# Side-chain swaps in a minibinder against a TrmH family RNA methyltransferase

The binder covers a patch of a TrmH family RNA methyltransferase made of two helical stretches, the loops that follow them and a little of one strand.

Target sequence: MLNKNQFKLLQKLSLKKYRNELGLFVVEGKKSIIEFLKAGYKAKAIYATNAFSPHLVGHPLILVSPEELQRLSTLKHPDEGVAIFQQHERKEILQEGLILALDNVQDPGNLGTLIRLCDWFGIETLLCSEQTVDCYNPKVVQASMGSLSRVEVHYLPLEGFLATCALPVYVANLEGENLYTTTFPEDCVIVLGNEANGVSPEVAALANGAITIPRFGKLQQAESLNVAMAGGIIISKVKSKK

Starting binder sequence: MSEELLKEFDELIKEMRDFPSEKFSEFYLEIVEEAAEAMIEIYLKEKDPEKKKAAMEVIIEKMRKLLEYWKEKNQ

Backbone model:
Amino acid sequence: MLNKNQFKLLQKLSLKKYRNELGLFVVEGKKSIIEFLKAGYKAKAIYATNAFSPHLVGHPLILVSPEELQRLSTLKHPDEGVAIFQQHERKEILQEGLILALDNVQDPGNLGTLIRLCDWFGIETLLCSEQTVDCYNPKVVQASMGSLSRVEVHYLPLEGFLATCALPVYVANLEGENLYTTTFPEDCVIVLGNEANGVSPEVAALANGAITIPRFGKLQQAESLNVAMAGGIIISKVKSKK
Amino acid sequence: MSEELLKEFDELIKEMRDFPSEKFSEFYLEIVEEAAEAMIEIYLKEKDPEKKKAAMEVIIEKMRKLLEYWKEKNQ
Repeated sequence: MLNKNQFKLLQKLSLKKYRNELGLFVVEGKKSIIEFLKAGYKAKAIYATNAFSPHLVGHPLILVSPEELQRLSTLKHPDEGVAIFQQHERKEILQEGLILALDNVQDPGNLGTLIRLCDWFGIETLLCSEQTVDCYNPKVVQASMGSLSRVEVHYLPLEGFLATCALPVYVANLEGENLYTTTFPEDCVIVLGNEANGVSPEVAALANGAITIPRFGKLQQAESLNVAMAGGIIISKVKSKK
Repeated sequence: MSEELLKEFDELIKEMRDFPSEKFSEFYLEIVEEAAEAMIEIYLKEKDPEKKKAAMEVIIEKMRKLLEYWKEKNQ
């Protein structure tokens, strides 16, 4: 039987304030929990069904019924476990290779997808403005599908970093150089912006260049691409050898 | 030469610092000072002449674009 304090802690962790005060976050689902464990994250507690429990030997397992798991879970169909992990300390930012930076990305789904793209393309460092949605937001964690366990996400004053960074900075913008005719150095920063407003003028003013994914449709009625889709297209082009 | 780039940067930073303060946010002045510190560190610590030149040019370009942005915004 779950006690009131266990349920209350999970509810508190839906709020950034408590995640930060406690240094904790929530991971749901068998696969994601295993990925965080394999990445060396320390669990405070893992609420899991009997079917999942054999995978959790040596971890702080709390057996729960399917009915109890349903009460803990934010998912319509819970996936065998809900875990509370300790947040990691961030490693030093190395100014080399391709760095992805996010200026005020608000949607948890977009951030989760961008984290997956970083994992897929071997971008180990993701920089976020302080206004960007928290990567430990449960919806971000869920959307990242375990990739958050392998990608270092840093929150910092983005303008200060970009001003002092010796790497060329390119912002994704509607009015920039054609992506497919731009040659990128191996060491650079790509900045993606807010879903509604794009990259802020202050951040854009610190860029060495702007890049645009050209529109090919005859009607050209769509105003912009989803930021995660744009990120995938840009990362793919930059990571290609040519 | 990197010494010539440092002189160019010093002139640029002087112009930015002399920009009328009521049109120049405290945040913007902090950015300028952080860039100046980064430039000095690159000039003194980077031993590879080509890497030093490239890094200094990147920062000079950023600050020049920032100054042009502020000039346009405050006209």

The binder has 75 residues, so all higher numbers below belong to the target. Its second helix rests on target E159, A163 and T164, while its third runs across the loops toward P201 and A205. Every structure and every verdict on binding here is computed, not measured. Each trial is compared with the best design so far, called the reference.

## V58N + K65N

Is V58N + K65N predicted to strengthen or weaken binding? It is predicted to strengthen it greatly, and becomes the reference.

On the third helix, V58 lies against target A166, L167 and P168. Asparagine keeps the P168 contact and hydrogen-bonds to the A166 backbone. At position 65, the hydrogen bond moves from the backbone of target N208 to that of A207. Short amides plausibly suit these exposed loop backbones, though neither swap is tested alone.

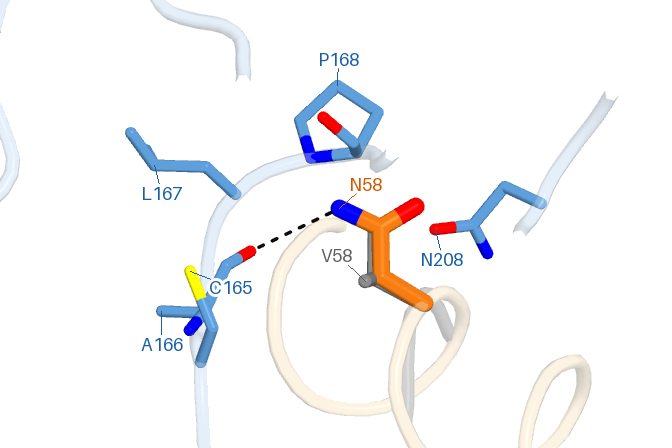
V58N beside target C165 through P168 and N208, with the old side chain gray, the new one orange and target residues blue. The close-ups each come from a single predicted structure, whose polar contacts are dashed; some don't hold up in repeat predictions, and the text doesn't count them.

## A38Y + L66K

A38Y + L66K: keep or toss? Toss; predicted binding worsens sharply.

In the reference, A38 rests on target T164 and L66 on L206. The variant cannot be placed reliably. Tyrosine may crowd a close approach, or lysine may spoil a hydrophobic contact.

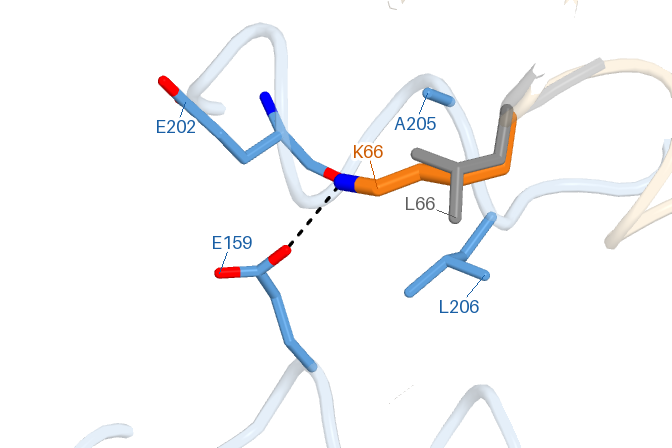
L66K near target E159, E202, A205 and L206.

## A38Q + I59L

How would A38Q + I59L change the interaction? It would weaken it considerably, according to the prediction.

Q38 still meets target T164, and L59 grazes A163 and T164, losing only a faint touch on C165. These small differences do not explain the drop.

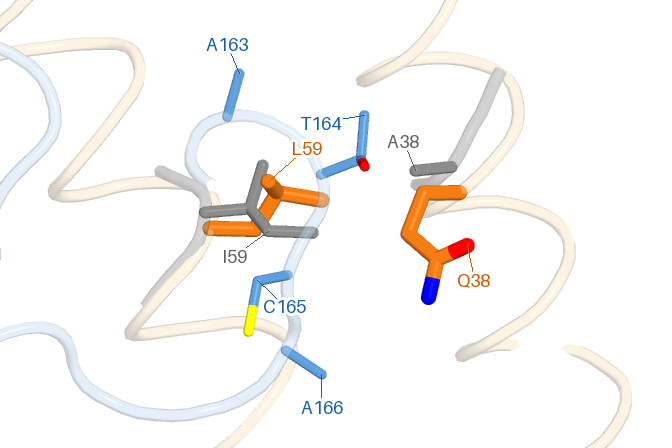
A38Q and I59L beside target A163 through A166.

## K7E + Y69E

Does K7E + Y69E make the binder bind better? No, it is predicted to bind far worse.

K7, on the first helix, has no lasting target contact, but Y69 covers target P201, E202 and A205 and hydrogen-bonds to E202. No dependable complex emerges for the variant, perhaps because glutamate removes that cover and brings like charges together.

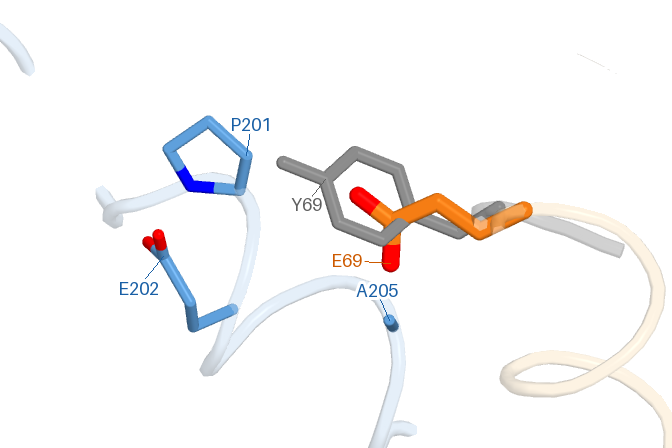
Y69E beside target P201, E202 and A205.

## F27A + E34L + M63F + N65W

Does F27A + E34L + M63F + N65W help or hurt? It hurts predicted binding badly.

In the reference, F27 contacts target E159 and E202, E34 skims G160 and T164, M63 meets A163, and N65 bonds to the A207 backbone. The variant's placement is uncertain. Bulky rings at 63 and 65 may not fit, but no single swap can be blamed.

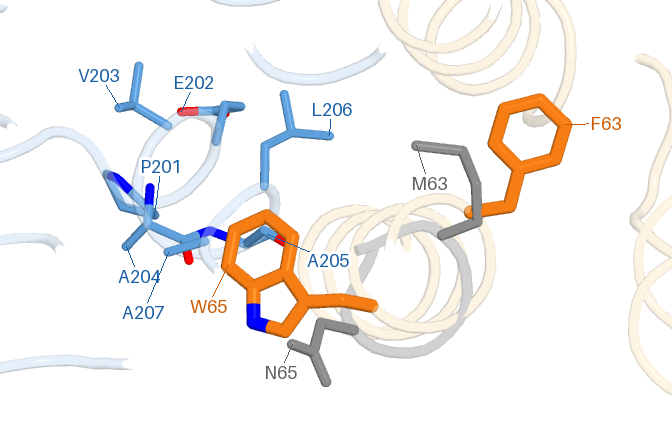
N65W and M63F, overlaid on the reference pose, near target P201 through A207.

## I31R + I42N + M63K + N65V

True or false: I31R + I42N + M63K + N65V would boost affinity. False; predicted affinity falls steeply.

I31 and M63 lean on target E159 and A163 respectively, while I42 brushes A166. All three become polar or charged, and valine cannot make the side-chain hydrogen bond of N65. Either kind of change could explain why the variant finds no convincing position.

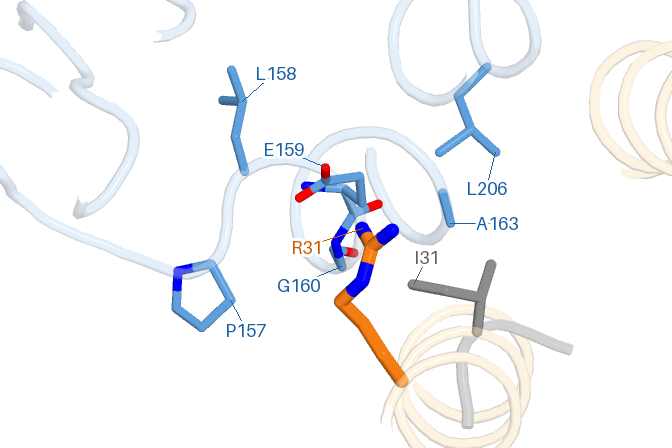
I31R, overlaid on the reference pose, near target E159, G160, A163 and L206.

## D10L + N65K

Is D10L + N65K predicted to strengthen or weaken binding? It is predicted to weaken it greatly.

Position 10 stays off the interface. The restored K65 bonds to the backbones of target A207 and N208, so lost contacts do not explain the result. Lysine's charge or flexibility may cost something, as may losing the aspartate.

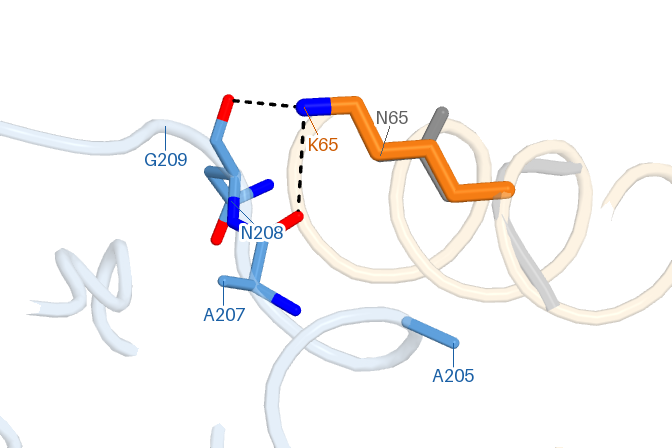
N65K beside target A205, A207, N208 and G209.

## F27L + E50K + K62R + R64E

F27L + E50K + K62R + R64E: keep or toss? Toss; computed binding is much worse.

In the reference, K62 bonds to the backbones of target L162 and C165, F27 meets E159 and E202, and E50 and R64 have no regular target partner. Without a trustworthy structure of the variant, the cause remains open.

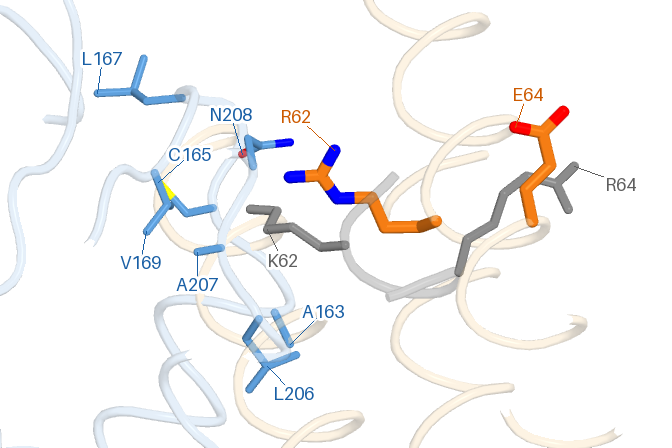
K62R and R64E, overlaid on the reference pose, near target C165, L167, V169 and N208.

## I31T + N58F

How would I31T + N58F change the interaction? It would be expected to weaken it severely.

Phenylalanine cannot reproduce the hydrogen bond from N58 to the target A166 backbone, and threonine offers E159 less nonpolar surface than I31 does. Both explanations are inferences, since the variant has no reliable binding arrangement.

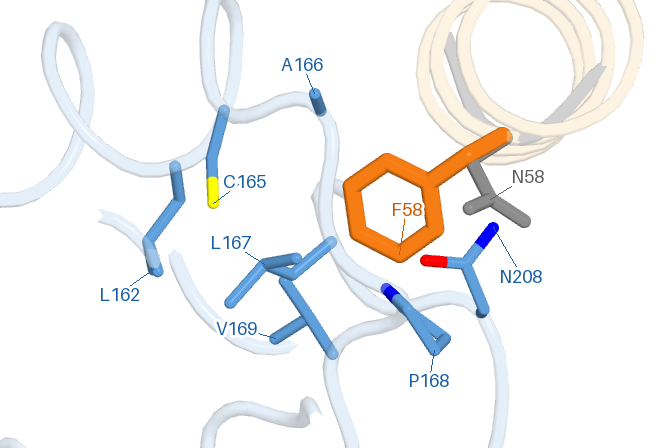
N58F, overlaid on the reference pose, near target A166, P168 and N208.

## F27Y + Y69L

Does F27Y + Y69L make the binder bind better? No, predicted binding stays about the same, and the reference stands.

Y27 gains a hydrogen bond to target E159 and touches P157 in place of E202. L69 still meets P201 and E202 but gives up A205 and the hydrogen bond to E202. Gains and losses may cancel, or all be minor.

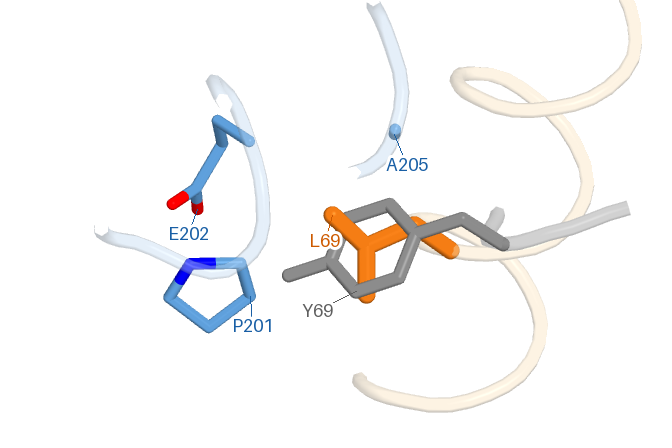
Y69L beside target P201, E202 and A205.

## I31L + K62R

Does I31L + K62R help or hurt? It helps predicted binding, and both swaps enter the reference.

L31 keeps target E159 and also reaches A163. R62 retains lysine's bonds to the L162 and C165 backbones, adds bonds to the L167 backbone and N208, and now lies against V169. Arginine's broad guanidinium group seems suited to this cluster of acceptors, although the credit is shared with L31. The earlier loss involving K62R therefore probably depends on its companion swaps.

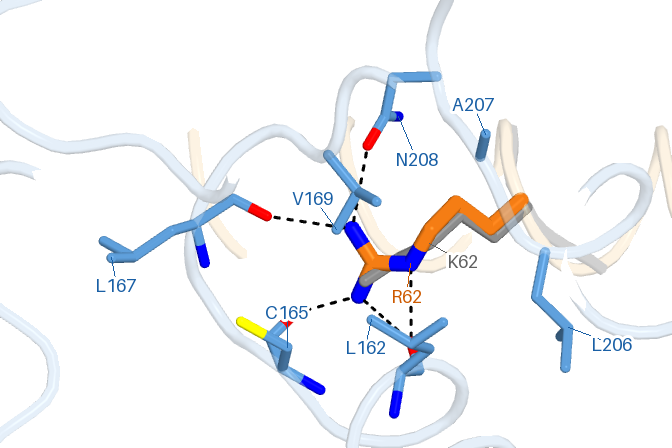
K62R among target L162, C165, L167, V169 and N208.

## F27Y + E34L

True or false: F27Y + E34L would boost affinity. False; predicted affinity stays about level, and neither swap is kept.

Either ring at 27 rests on target E159. Leucine at 34 only skims G160 and T164, as glutamate does, which suggests a peripheral position.

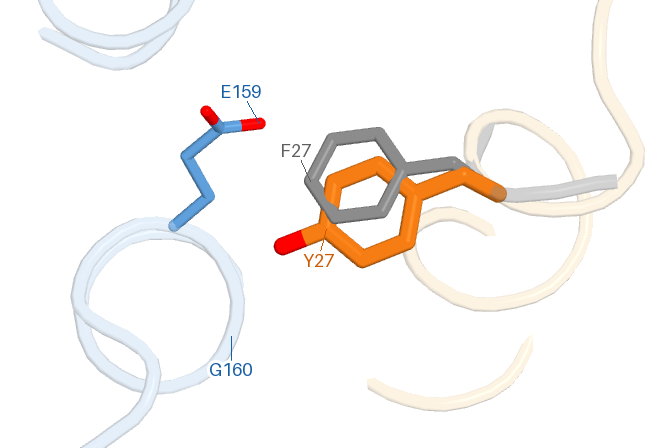
F27Y beside target E159 and G160.

## A55V + R62L

Is A55V + R62L predicted to strengthen or weaken binding? It is predicted to weaken it drastically.

Leucine can make none of the side-chain hydrogen bonds that link R62 to the target, and valine adds bulk where A55 meets target A166. The variant cannot be positioned with confidence. Losing arginine seems the likelier cause, but it is not isolated.

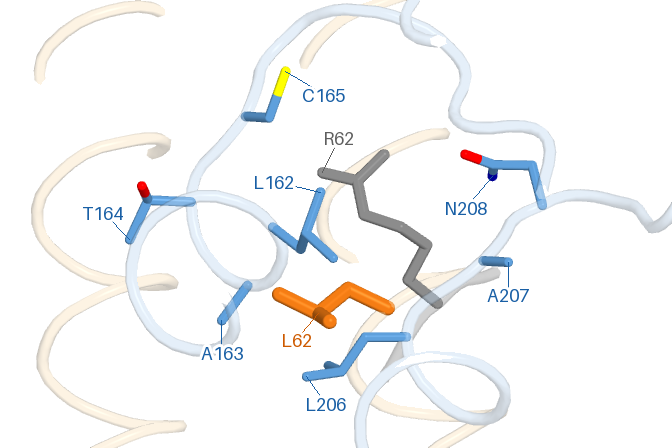
R62L, overlaid on the reference pose, near target L162, C165, L206 and N208.

## D18E + F27Y

D18E + F27Y: keep or toss? Either; predicted binding is essentially unaffected, so the reference stays.

Position 18 remains off the interface. Y27 adds a hydrogen bond to target E159 without evident benefit, perhaps because water satisfies that carboxylate equally well.

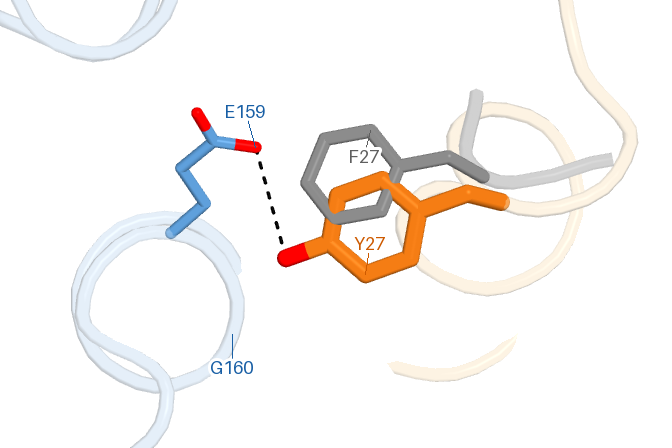
F27Y near target E159 and G160.

## F27Y + L44E

How would F27Y + L44E change the interaction? By prediction, it would hardly change it, and neither swap is carried forward.

Y27 again bonds to target E159, and Y69 picks up packing against E202. Neither leucine nor glutamate at 44 engages the target, which may be why the charge is tolerated.

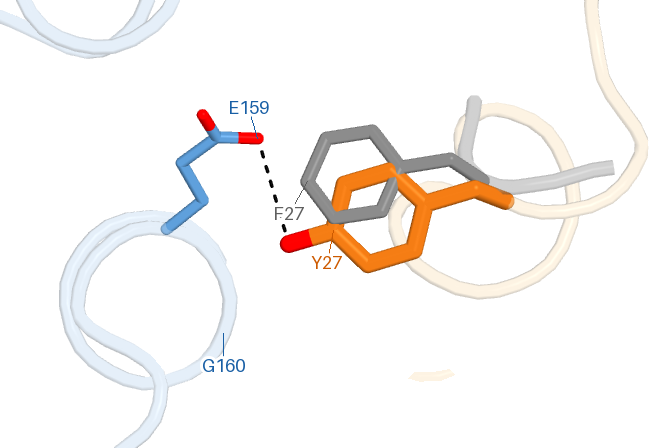
F27Y with target E159 and G160.

## E34S + E61S

Does E34S + E61S make the binder bind better? No, modelled binding stays about the same, leaving the reference in place.

S34 just brushes target T164. S61 loses glutamate's hydrogen bond to N208 and scarcely reaches it. That bond appears dispensable, possibly because N58 and R62 also engage N208.

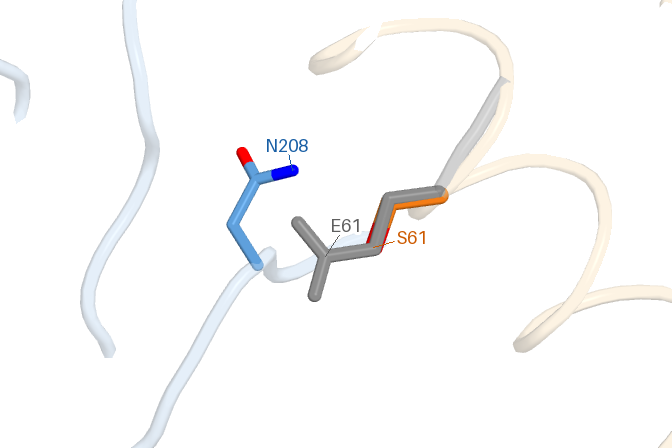
E61S beside target N208.

## N58Q + I59F

Does N58Q + I59F help or hurt? It hurts predicted binding heavily.

The longer Q58 gains a hydrogen bond to target N208 but loses the A166 backbone bond and the L167 contact. F59 grazes only A163, whereas isoleucine also reaches T164 and C165. Amide reach may matter, or the ring may fit poorly.

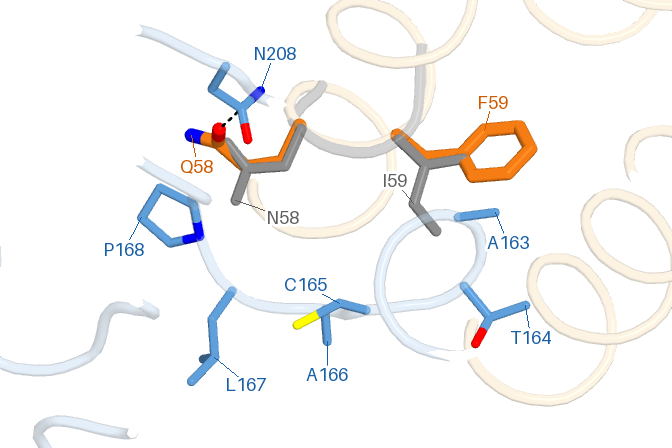
N58Q and I59F beside target A163 through P168 and N208.

## F19M + E22G + K23E + Y69L

True or false: F19M + E22G + K23E + Y69L would boost affinity. True; predicted affinity rises, and this becomes the reference.

Positions 19, 22 and 23 lie in a binder loop without sustained target contact. L69 covers target P201, E202 and A205, while binder Y28 takes over from Y69 in hydrogen-bonding to E202. Because Y69L brings no gain alongside F27Y, the loop swaps may contribute indirectly, perhaps by repositioning the second helix.

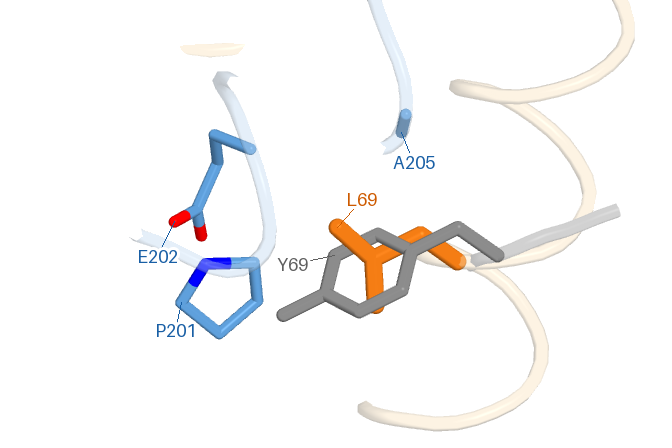
Y69L near target P201, E202 and A205.

## The resulting design

This last reference is the best overall, with a confidently modelled interface and far better predicted binding than the start. It carries F19M + E22G + K23E + I31L + V58N + K62R + K65N + Y69L.

Final binder sequence: MSEELLKEFDELIKEMRDMPSGEFSEFYLELVEEAAEAMIEIYLKEKDPEKKKAAMENIIERMRNLLELWKEKNQ

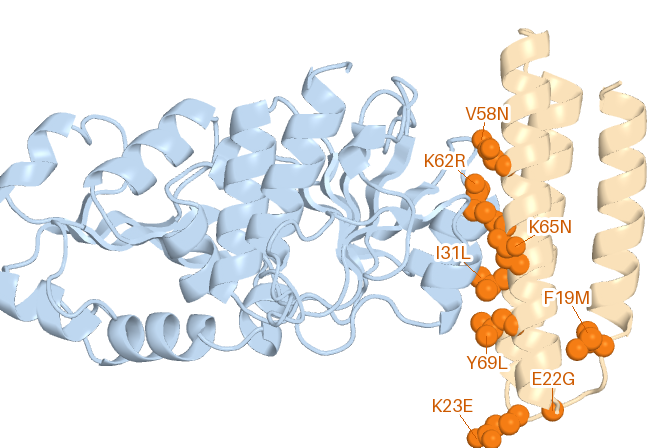
The final complex, with the target pale blue, the binder pale orange and side chains that differ from the start as orange spheres.

## What does this target want from a binder?

The predictions favor a third helix that offers hydrogen bonds to exposed target backbone: asparagine at 58 for A166, arginine at 62 for L162, C165 and L167, and asparagine at 65 for A205 and A207. Around these, they favor nonpolar packing, with L31 on target E159 and A163, L66 on L206, L69 on P201 and A205, and small alanines at 38 and 55. Target E202 pairs with binder Y28 and forms a salt bridge with K73. Position 27 accepts phenylalanine or tyrosine, and 34 and 61 tolerate serine.

Since the swaps all come in groups, the cautions are inferences. The predictions disfavor designs that replace either asparagine, put leucine at 62, enlarge 38 or 55, or bring charge to 31, 63, 66 or 69.